Reading the mutations of a minibinder against a restriction endonuclease

The target is a restriction endonuclease from Streptomyces, or possibly one domain of it. The site combines helices and loops, with nonpolar side chains lying among acidic and amide groups. The binder is a helical protein of 64 residues. Every structure and outcome here comes from computation, and none from measurement.

Target sequence: MPSTHTLLHDPKGRIEAELPLDRGPHEGLVEAVLAWNGDVSPQATDCEQIALQLTGAARAVADDVRRAAALLPAEHPARALAEYVLEEADRRLAAGLEGTLGCAQGRARLVRELYGRLDRLAGLTPHTATAP

Starting binder: SKSLEELVREFLAVAEAYRKEGKPPELFVYIILIFQRVLQKFGGTPEGREVLRYMKKTIEELVQ

A model of the two together, with the target as the first chain:
């Protein structure tokens, strides 16, 4: 291994952390994939790439859900529900990637579900709680 | 195999078609796929980062 970790900061790592697509584009992709009516079906290689992109989005949102849930007390029912949702997400994402529109649409629905969970958790975090 | 400049041209062409053709969902998908290709291949270079910043801003405008 070269000694790159002893050099100055790796701007590649910092730039990638700053430039990932945010929620708007992720939700836009979800909507677009779910609205694809099949008149001109995407080729299998494009479906694979769409599903791969949505897998990455799902994992990124799942990480946000995990972090938000960890801010709640261990006994909080919303934390337990988030953990259940994350376990289901892991199983669905482990199921292998297919070059079909159906696979991509399944991944799109998962991303939508995870954002919904994230929103419910955001309303409960101690930082943003409005009614103790 | 595609250069950064080729990917930028493709992105701009698809984004223009997207706007002009009533925002068809299949074109938005290709816009995102081009963005991801640039990120994967060129995200570690200064030139790639500048392009990605403009692409991200464009995508954000398209989803308003």
């Amino acid at each position: 291994m070269p000694s790159t970790h002893t050099l100055l900061h790796d701007p590649k790592g910092r730039i990638e952390a700053e430039l990932p697509l945010d929620r708007g584009p992720h939700e836009g992709l979800v909507e677009a994939v779910l609205a694809w009516n099949g008149d001109v079906s995407p080729q299998a290689t494009d479906c694979e790439q769409i599903a791969l992109q949505l897998t990455g989005a799902a994992r990124a949102v799942a990480d946000d859900v995990r972090r938000a849930a960890a801010l709640l007390p261990a006994e909080h029912p919303a934390r337990a529900l988030a953990e259940y949702v994350l376990e289901e997400a892991d199983r669905r994402l482990a199921a292998g990637l297919e070059g079909t529109l159906g696979c991509a649409q399944g991944r799109a629905r998962l991303v939508r579900e995870l954002y919904g969970r994230l929103d419910r958790l955001a309303g409960l975090t101690p930082h943003t709680a409005t009614a103790p | 195999s595609k250069s950064l400049e080729e990917l930028v041209r493709e992105f701009l062409a698809v984004a223009e078609a997207y706007r002009k053709e009533g925002k068809p969902p299949e074109l938005f998908v290709y816009i995102i796929l081009i963005f991801q290709r640039v990120l994967q291949k060129f995200g570690g270079t200064p030139e790639g980062r500048e392009v990605l910043r403009y692409m991200k801003k464009t995508i954000e405008e398209l989803v308003q």

The binder's second helix lies against target residues including Leu29, Ala32, Trp36 and Gln53, while its third follows the target from Ile15 to Pro25. Mutations are always in the binder, and each mutant is compared with its parent, the best design so far.

The first mutant changes Tyr30 to Arg, Leu52 to Tyr and Val63 to Leu, and ranks lower, so the parent stays. The original residues hydrogen-bond to target Asp46, touch target Leu19 and cover target Gly24 and Pro25, respectively. The mutant cannot be placed reliably on the target, leaving the cause open.

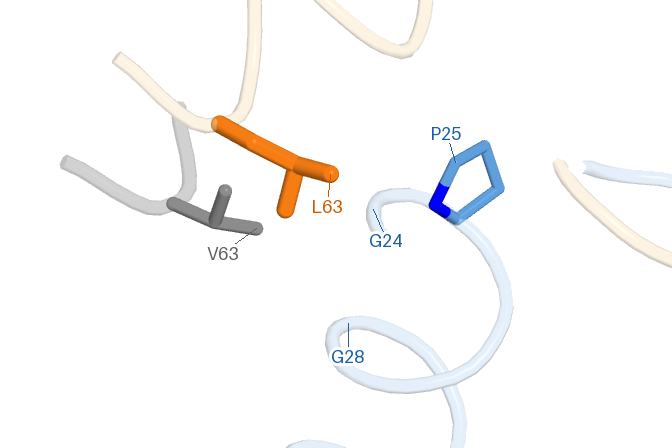
Val63 to Leu beside target Gly24 and Pro25, with the old side chain gray, the new one orange and target residues blue. Only one of the repeated predictions is pictured each time, with dashes for its possible hydrogen bonds; the text goes by what most predictions agree on, which may be fewer bonds.

Changing Phe28 to Asp, Leu33 to Met and Ile59 to Met is predicted to be very harmful. No dependable pose emerges. In the parent, Phe28 on the second helix lies over target Gly28, Leu29 and Ala32, where burying a carboxylate would probably be costly, though the methionines may contribute too.

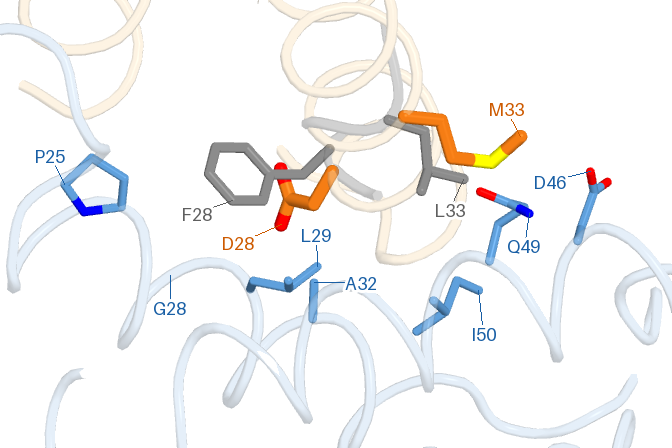
Leu33 to Met and Phe28 to Asp, overlaid on the parent's pose, near target Leu29, Ala32 and Ile50.

With Glu26 to Ile, Phe35 to Arg and Pro46 to Glu, the mutant scores above its parent and replaces it. Arg35 keeps the phenylalanine's contact with target Leu21 and adds a hydrogen bond to the backbone of target Leu19. Arginine plausibly suits this loop because its stem packs while its tip donates hydrogen bonds. Position 26 still touches target Trp36 and position 46 has no steady partner, but either could share the credit. Elsewhere, binder Tyr30 loses its bond to target Asp46, and binder Arg49 leaves target Leu19.

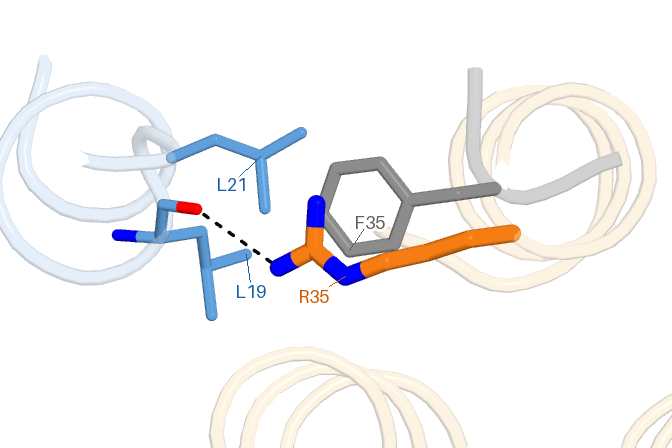
Phe35 to Arg beside target Leu19 and Leu21.

Val8 to Ala with Ile32 to Trp is predicted to strengthen binding greatly, and both are carried forward. Where Ile32 touches target Leu29, the broad indole also reaches target Leu21, Pro25 and His26. Binder Gln36 gains a hydrogen bond to target Gln53, and binder Arg49 returns to target Leu19. Position 8, on the first helix, makes no lasting target contact, so fuller packing by tryptophan is the likelier explanation, although it is not tested alone.

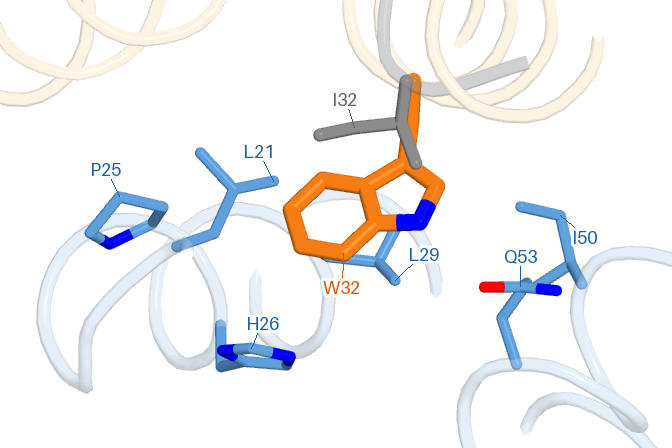
Ile32 to Trp among target Leu21, Pro25, His26 and Leu29.

Phe28 to Leu with Lys56 to Trp ranks far lower. The smaller Leu28 misses target Leu29. Lys56, on the third helix, bonds to the backbone of target Pro20 and touches target Leu21, whereas Trp56 rests on target Pro25 and His26. The binder shifts, its Trp32 losing some packing and its Arg35 the backbone bond, perhaps because the tryptophans compete for space.

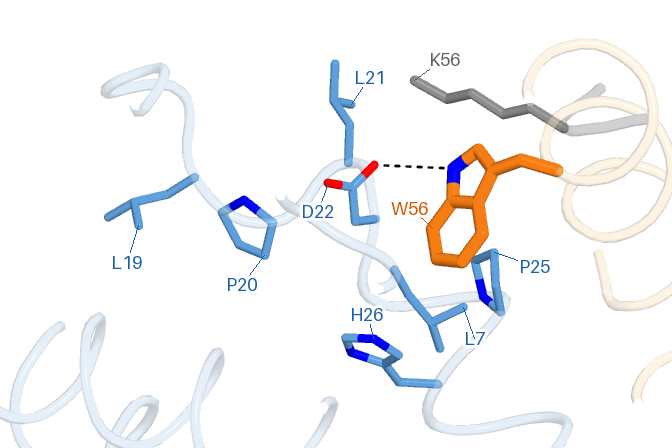
Lys56 to Trp near target Pro20, Leu21, Pro25 and His26.

The mutant carrying Phe28 to Ala, Leu33 to Ser and Arg49 to Lys scores far below the parent. Its placement is uncertain, but shrinking Phe28, along with the Leu33 that meets target Asp46 and Ile50, presumably removes much of the second helix's nonpolar surface.

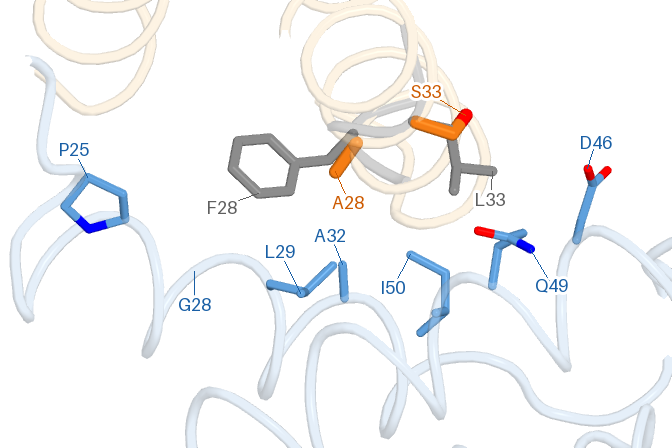
Phe28 to Ala and Leu33 to Ser, overlaid on the parent's pose, near target Leu29, Ala32 and Ile50.

Arg49 to Gly with Ile59 to Leu is predicted to weaken binding sharply. Gly49 gives up target Leu19, while Leu59 retains the isoleucine's contacts with target Leu21 and Pro25. That small difference hardly explains the drop; glycine's flexibility may also destabilize the third helix.

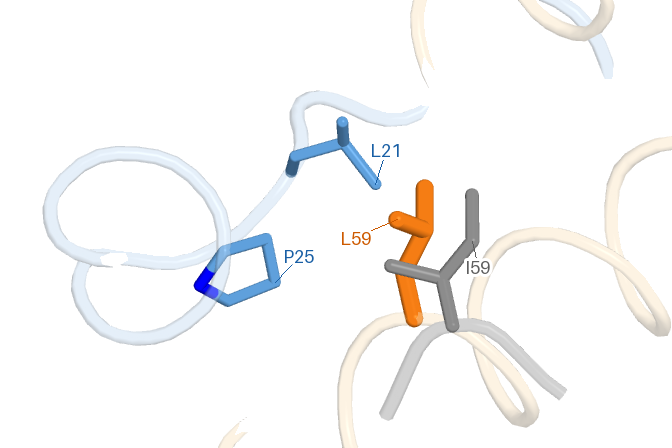
Ile59 to Leu beside target Leu21 and Pro25.

Mutating Trp32 to Gln and Lys56 to Met ranks the design much lower. Gln32 keeps target Leu29 and forms a backbone hydrogen bond with target Gln53, but loses the ring's other contacts. Met56 lies along target Leu19 to Leu21 without lysine's hydrogen bond, and binder Arg35 loses its bond too. The new contacts apparently cannot replace the old.

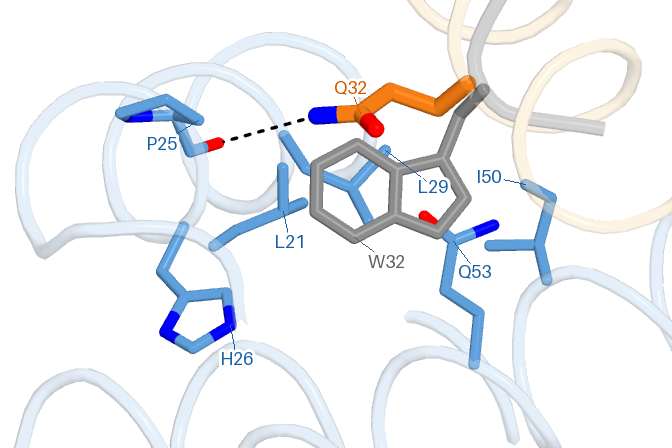
Trp32 to Gln near target Leu21, His26, Leu29 and Gln53.

Together, Val14 to Leu, Ile26 to Glu and Val29 to Ile are predicted to be helpful, making this mutant the parent. Ile29 keeps valine's contacts with target Trp36 and Ile50 and extends to target Ala32 and Val33, suggesting that its extra carbon fills spare nonpolar space. The restored Glu26 still touches target Trp36, and Leu14 has no steady target contact. Their separate contributions are unknown.

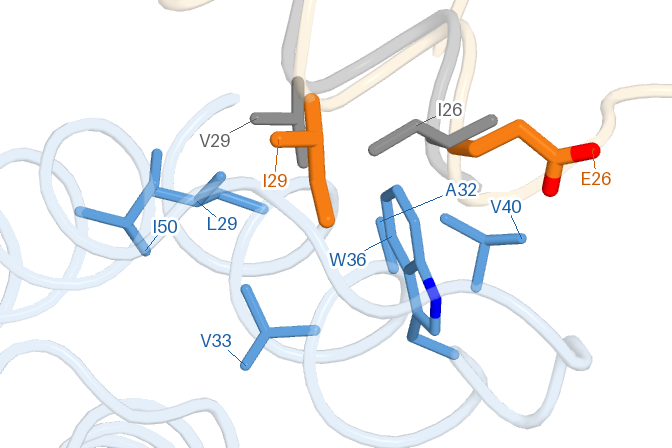
Val29 to Ile and Ile26 to Glu near target Ala32, Val33, Trp36 and Ile50.

Next come Phe28 to Arg, Leu52 to Ser and Glu60 to Lys, which score far below the parent. No convincing complex is predicted. Lys60 might relieve the repulsion between binder Glu60 and target Asp22, but any benefit is probably outweighed by putting charge at position 28 and removing the leucine that meets target Leu19.

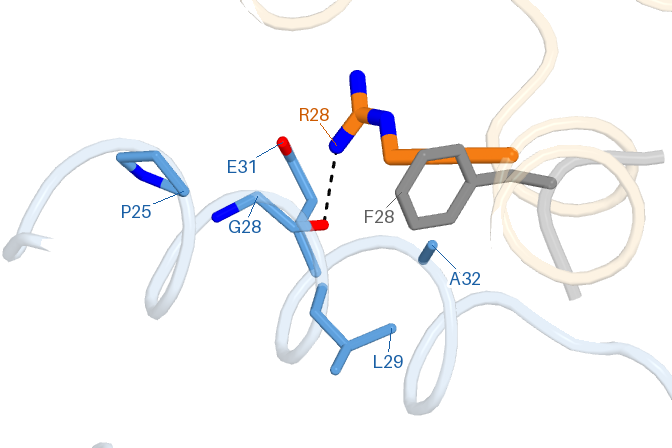
Phe28 to Arg beside target Gly28, Leu29 and Ala32.

Gln36 to Asn with Lys56 to Leu is predicted to be strongly harmful. The shorter Asn36 loses the hydrogen bond to target Gln53 and touches target Leu8 instead. Leu56 meets target Leu19 and Leu21, but its side chain cannot bond to the loop backbone, and binder Arg35 lets go as well. Both reach and hydrogen bonding seem to matter here.

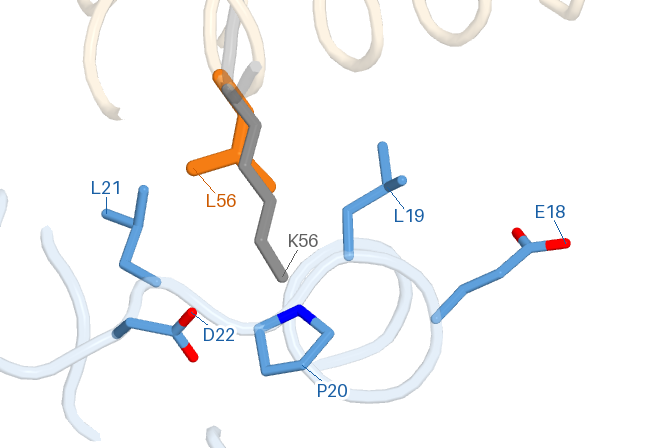
Lys56 to Leu beside target Leu19, Pro20 and Leu21.

A mutant with Phe28 to Met, Trp32 to Arg and Ile59 to Tyr ranks far lower. Its contacts cannot be read with confidence. The parent's residues jointly cover target Leu21, Pro25 and Leu29, a nonpolar surface likely to suit tryptophan better than charged arginine.

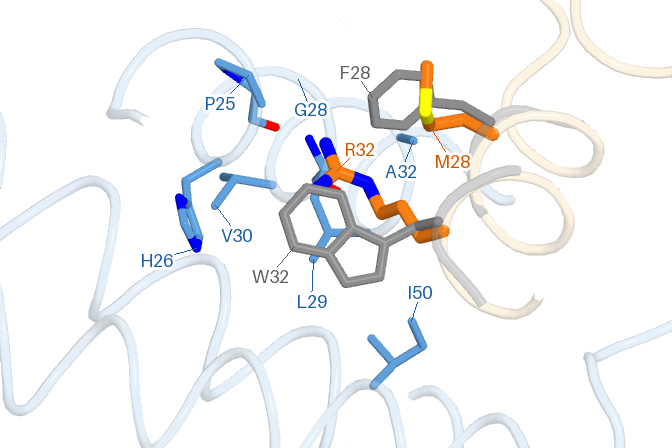
Trp32 to Arg and Phe28 to Met, overlaid on the parent's pose, near target Pro25, His26 and Leu29.

Glu26 to Asp, Gly43 to Tyr and Lys56 to Gln are predicted to weaken binding. Asp26 only grazes target Trp36, and binder Arg49 leaves target Leu19. Yet Gln56 preserves lysine's contacts, and Tyr43, in a binder loop, gains target Ile15. With gains as well as losses, the contacts give no clear explanation.

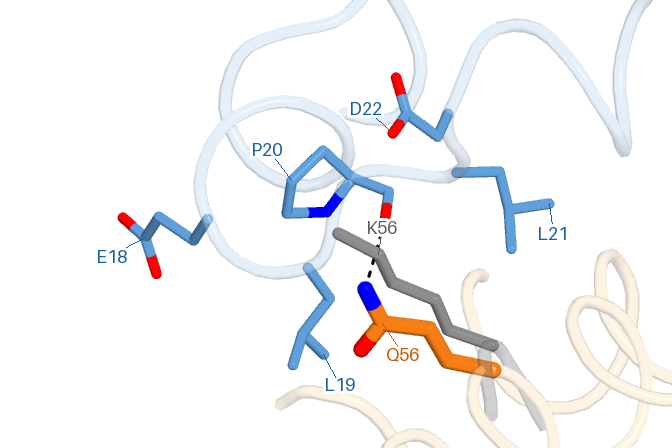
Lys56 to Gln beside target Pro20 and Leu21.

With Tyr30 to Leu, Ile59 to Ser and Val63 to Thr, the design scores far below its parent. Its pose is unresolved. Tyr30 had rested on target Trp36, and Ile59 and Val63 around target Pro25, where hydroxyl groups would probably be poor substitutes for hydrocarbon.

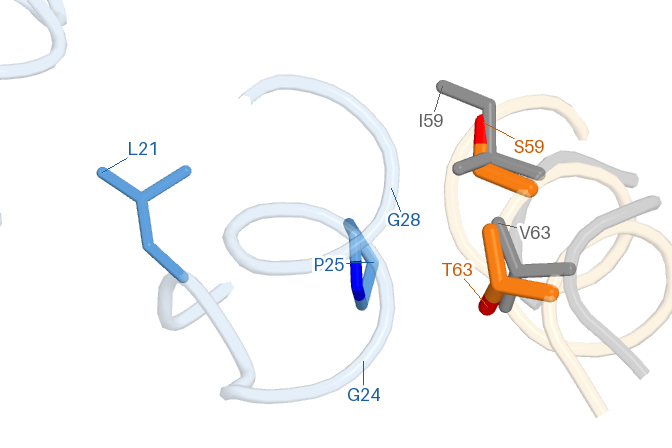
Val63 to Thr and Ile59 to Ser near target Leu21, Gly24 and Pro25.

Combining Glu26 to Tyr, Phe28 to Val and Arg49 to Leu is predicted to be very harmful. Tyr26 stays on target Trp36, but Val28 reaches only target Ala32, Leu49 scarcely meets target Leu19, and binder Arg35 loses its backbone bond. This again fits a preference for a broad ring at position 28.

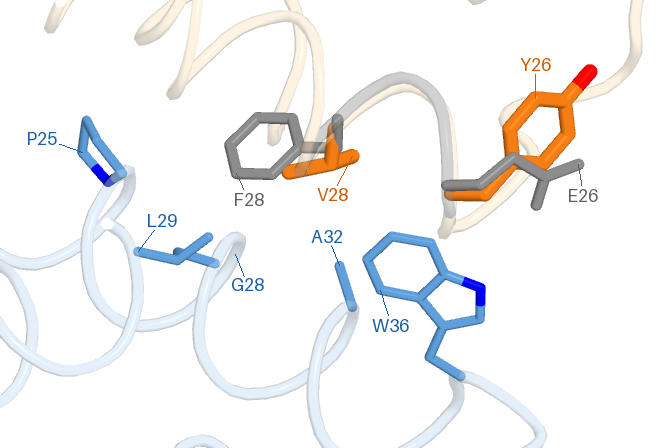
Phe28 to Val and Glu26 to Tyr near target Leu29, Ala32 and Trp36.

Tyr30 to Met, Arg35 to Tyr and Gly43 to Ser together rank much lower. The prediction offers no trustworthy arrangement. Losing arginine's bond to target Leu19 or the ring against target Trp36 could be responsible, as could restricting the binder's loop by replacing glycine.

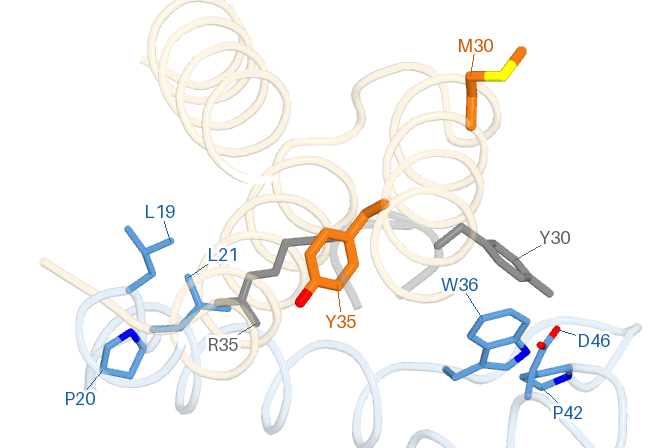
Tyr30 to Met and Arg35 to Tyr, overlaid on the parent's pose, near target Leu19, Leu21 and Trp36.

The best design overall carries Val8 to Ala, Val14 to Leu, Val29 to Ile, Ile32 to Trp, Phe35 to Arg and Pro46 to Glu. It ranks far higher than the start, with a confidently predicted interface.

Final binder: SKSLEELAREFLALAEAYRKEGKPPELFIYIWLIRQRVLQKFGGTEEGREVLRYMKKTIEELVQ

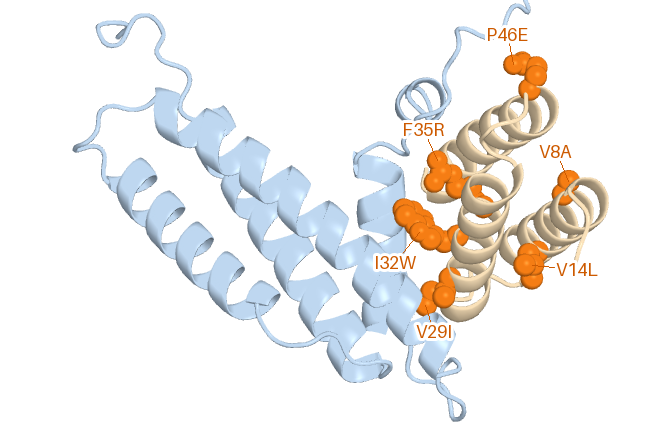
The final complex, with the target pale blue, the binder pale orange and side chains that differ from the start as orange spheres.

The predictions favor a nonpolar core on the binder's second helix: Phe28 over target Gly28 and Leu29, Ile29 against target Val33 and Trp36, Trp32 spanning target Leu21 to Leu29, and Leu33 on target Ile50. On the third helix, they favor nonpolar Leu52 by target Leu19, and Ile59 and Val63 by target Pro25. Around this core they prefer long hydrogen-bond donors, with binder Arg35 and Lys56 reaching the target's loop backbone and binder Gln36 reaching target Gln53. Since the mutations come in groups, each preference is an inference. The patterns to avoid appear to be shrinking or charging the aromatic positions, making the packing residues polar, placing glycine within the third helix, and trading hydrogen bonds to the loop for nonpolar bulk.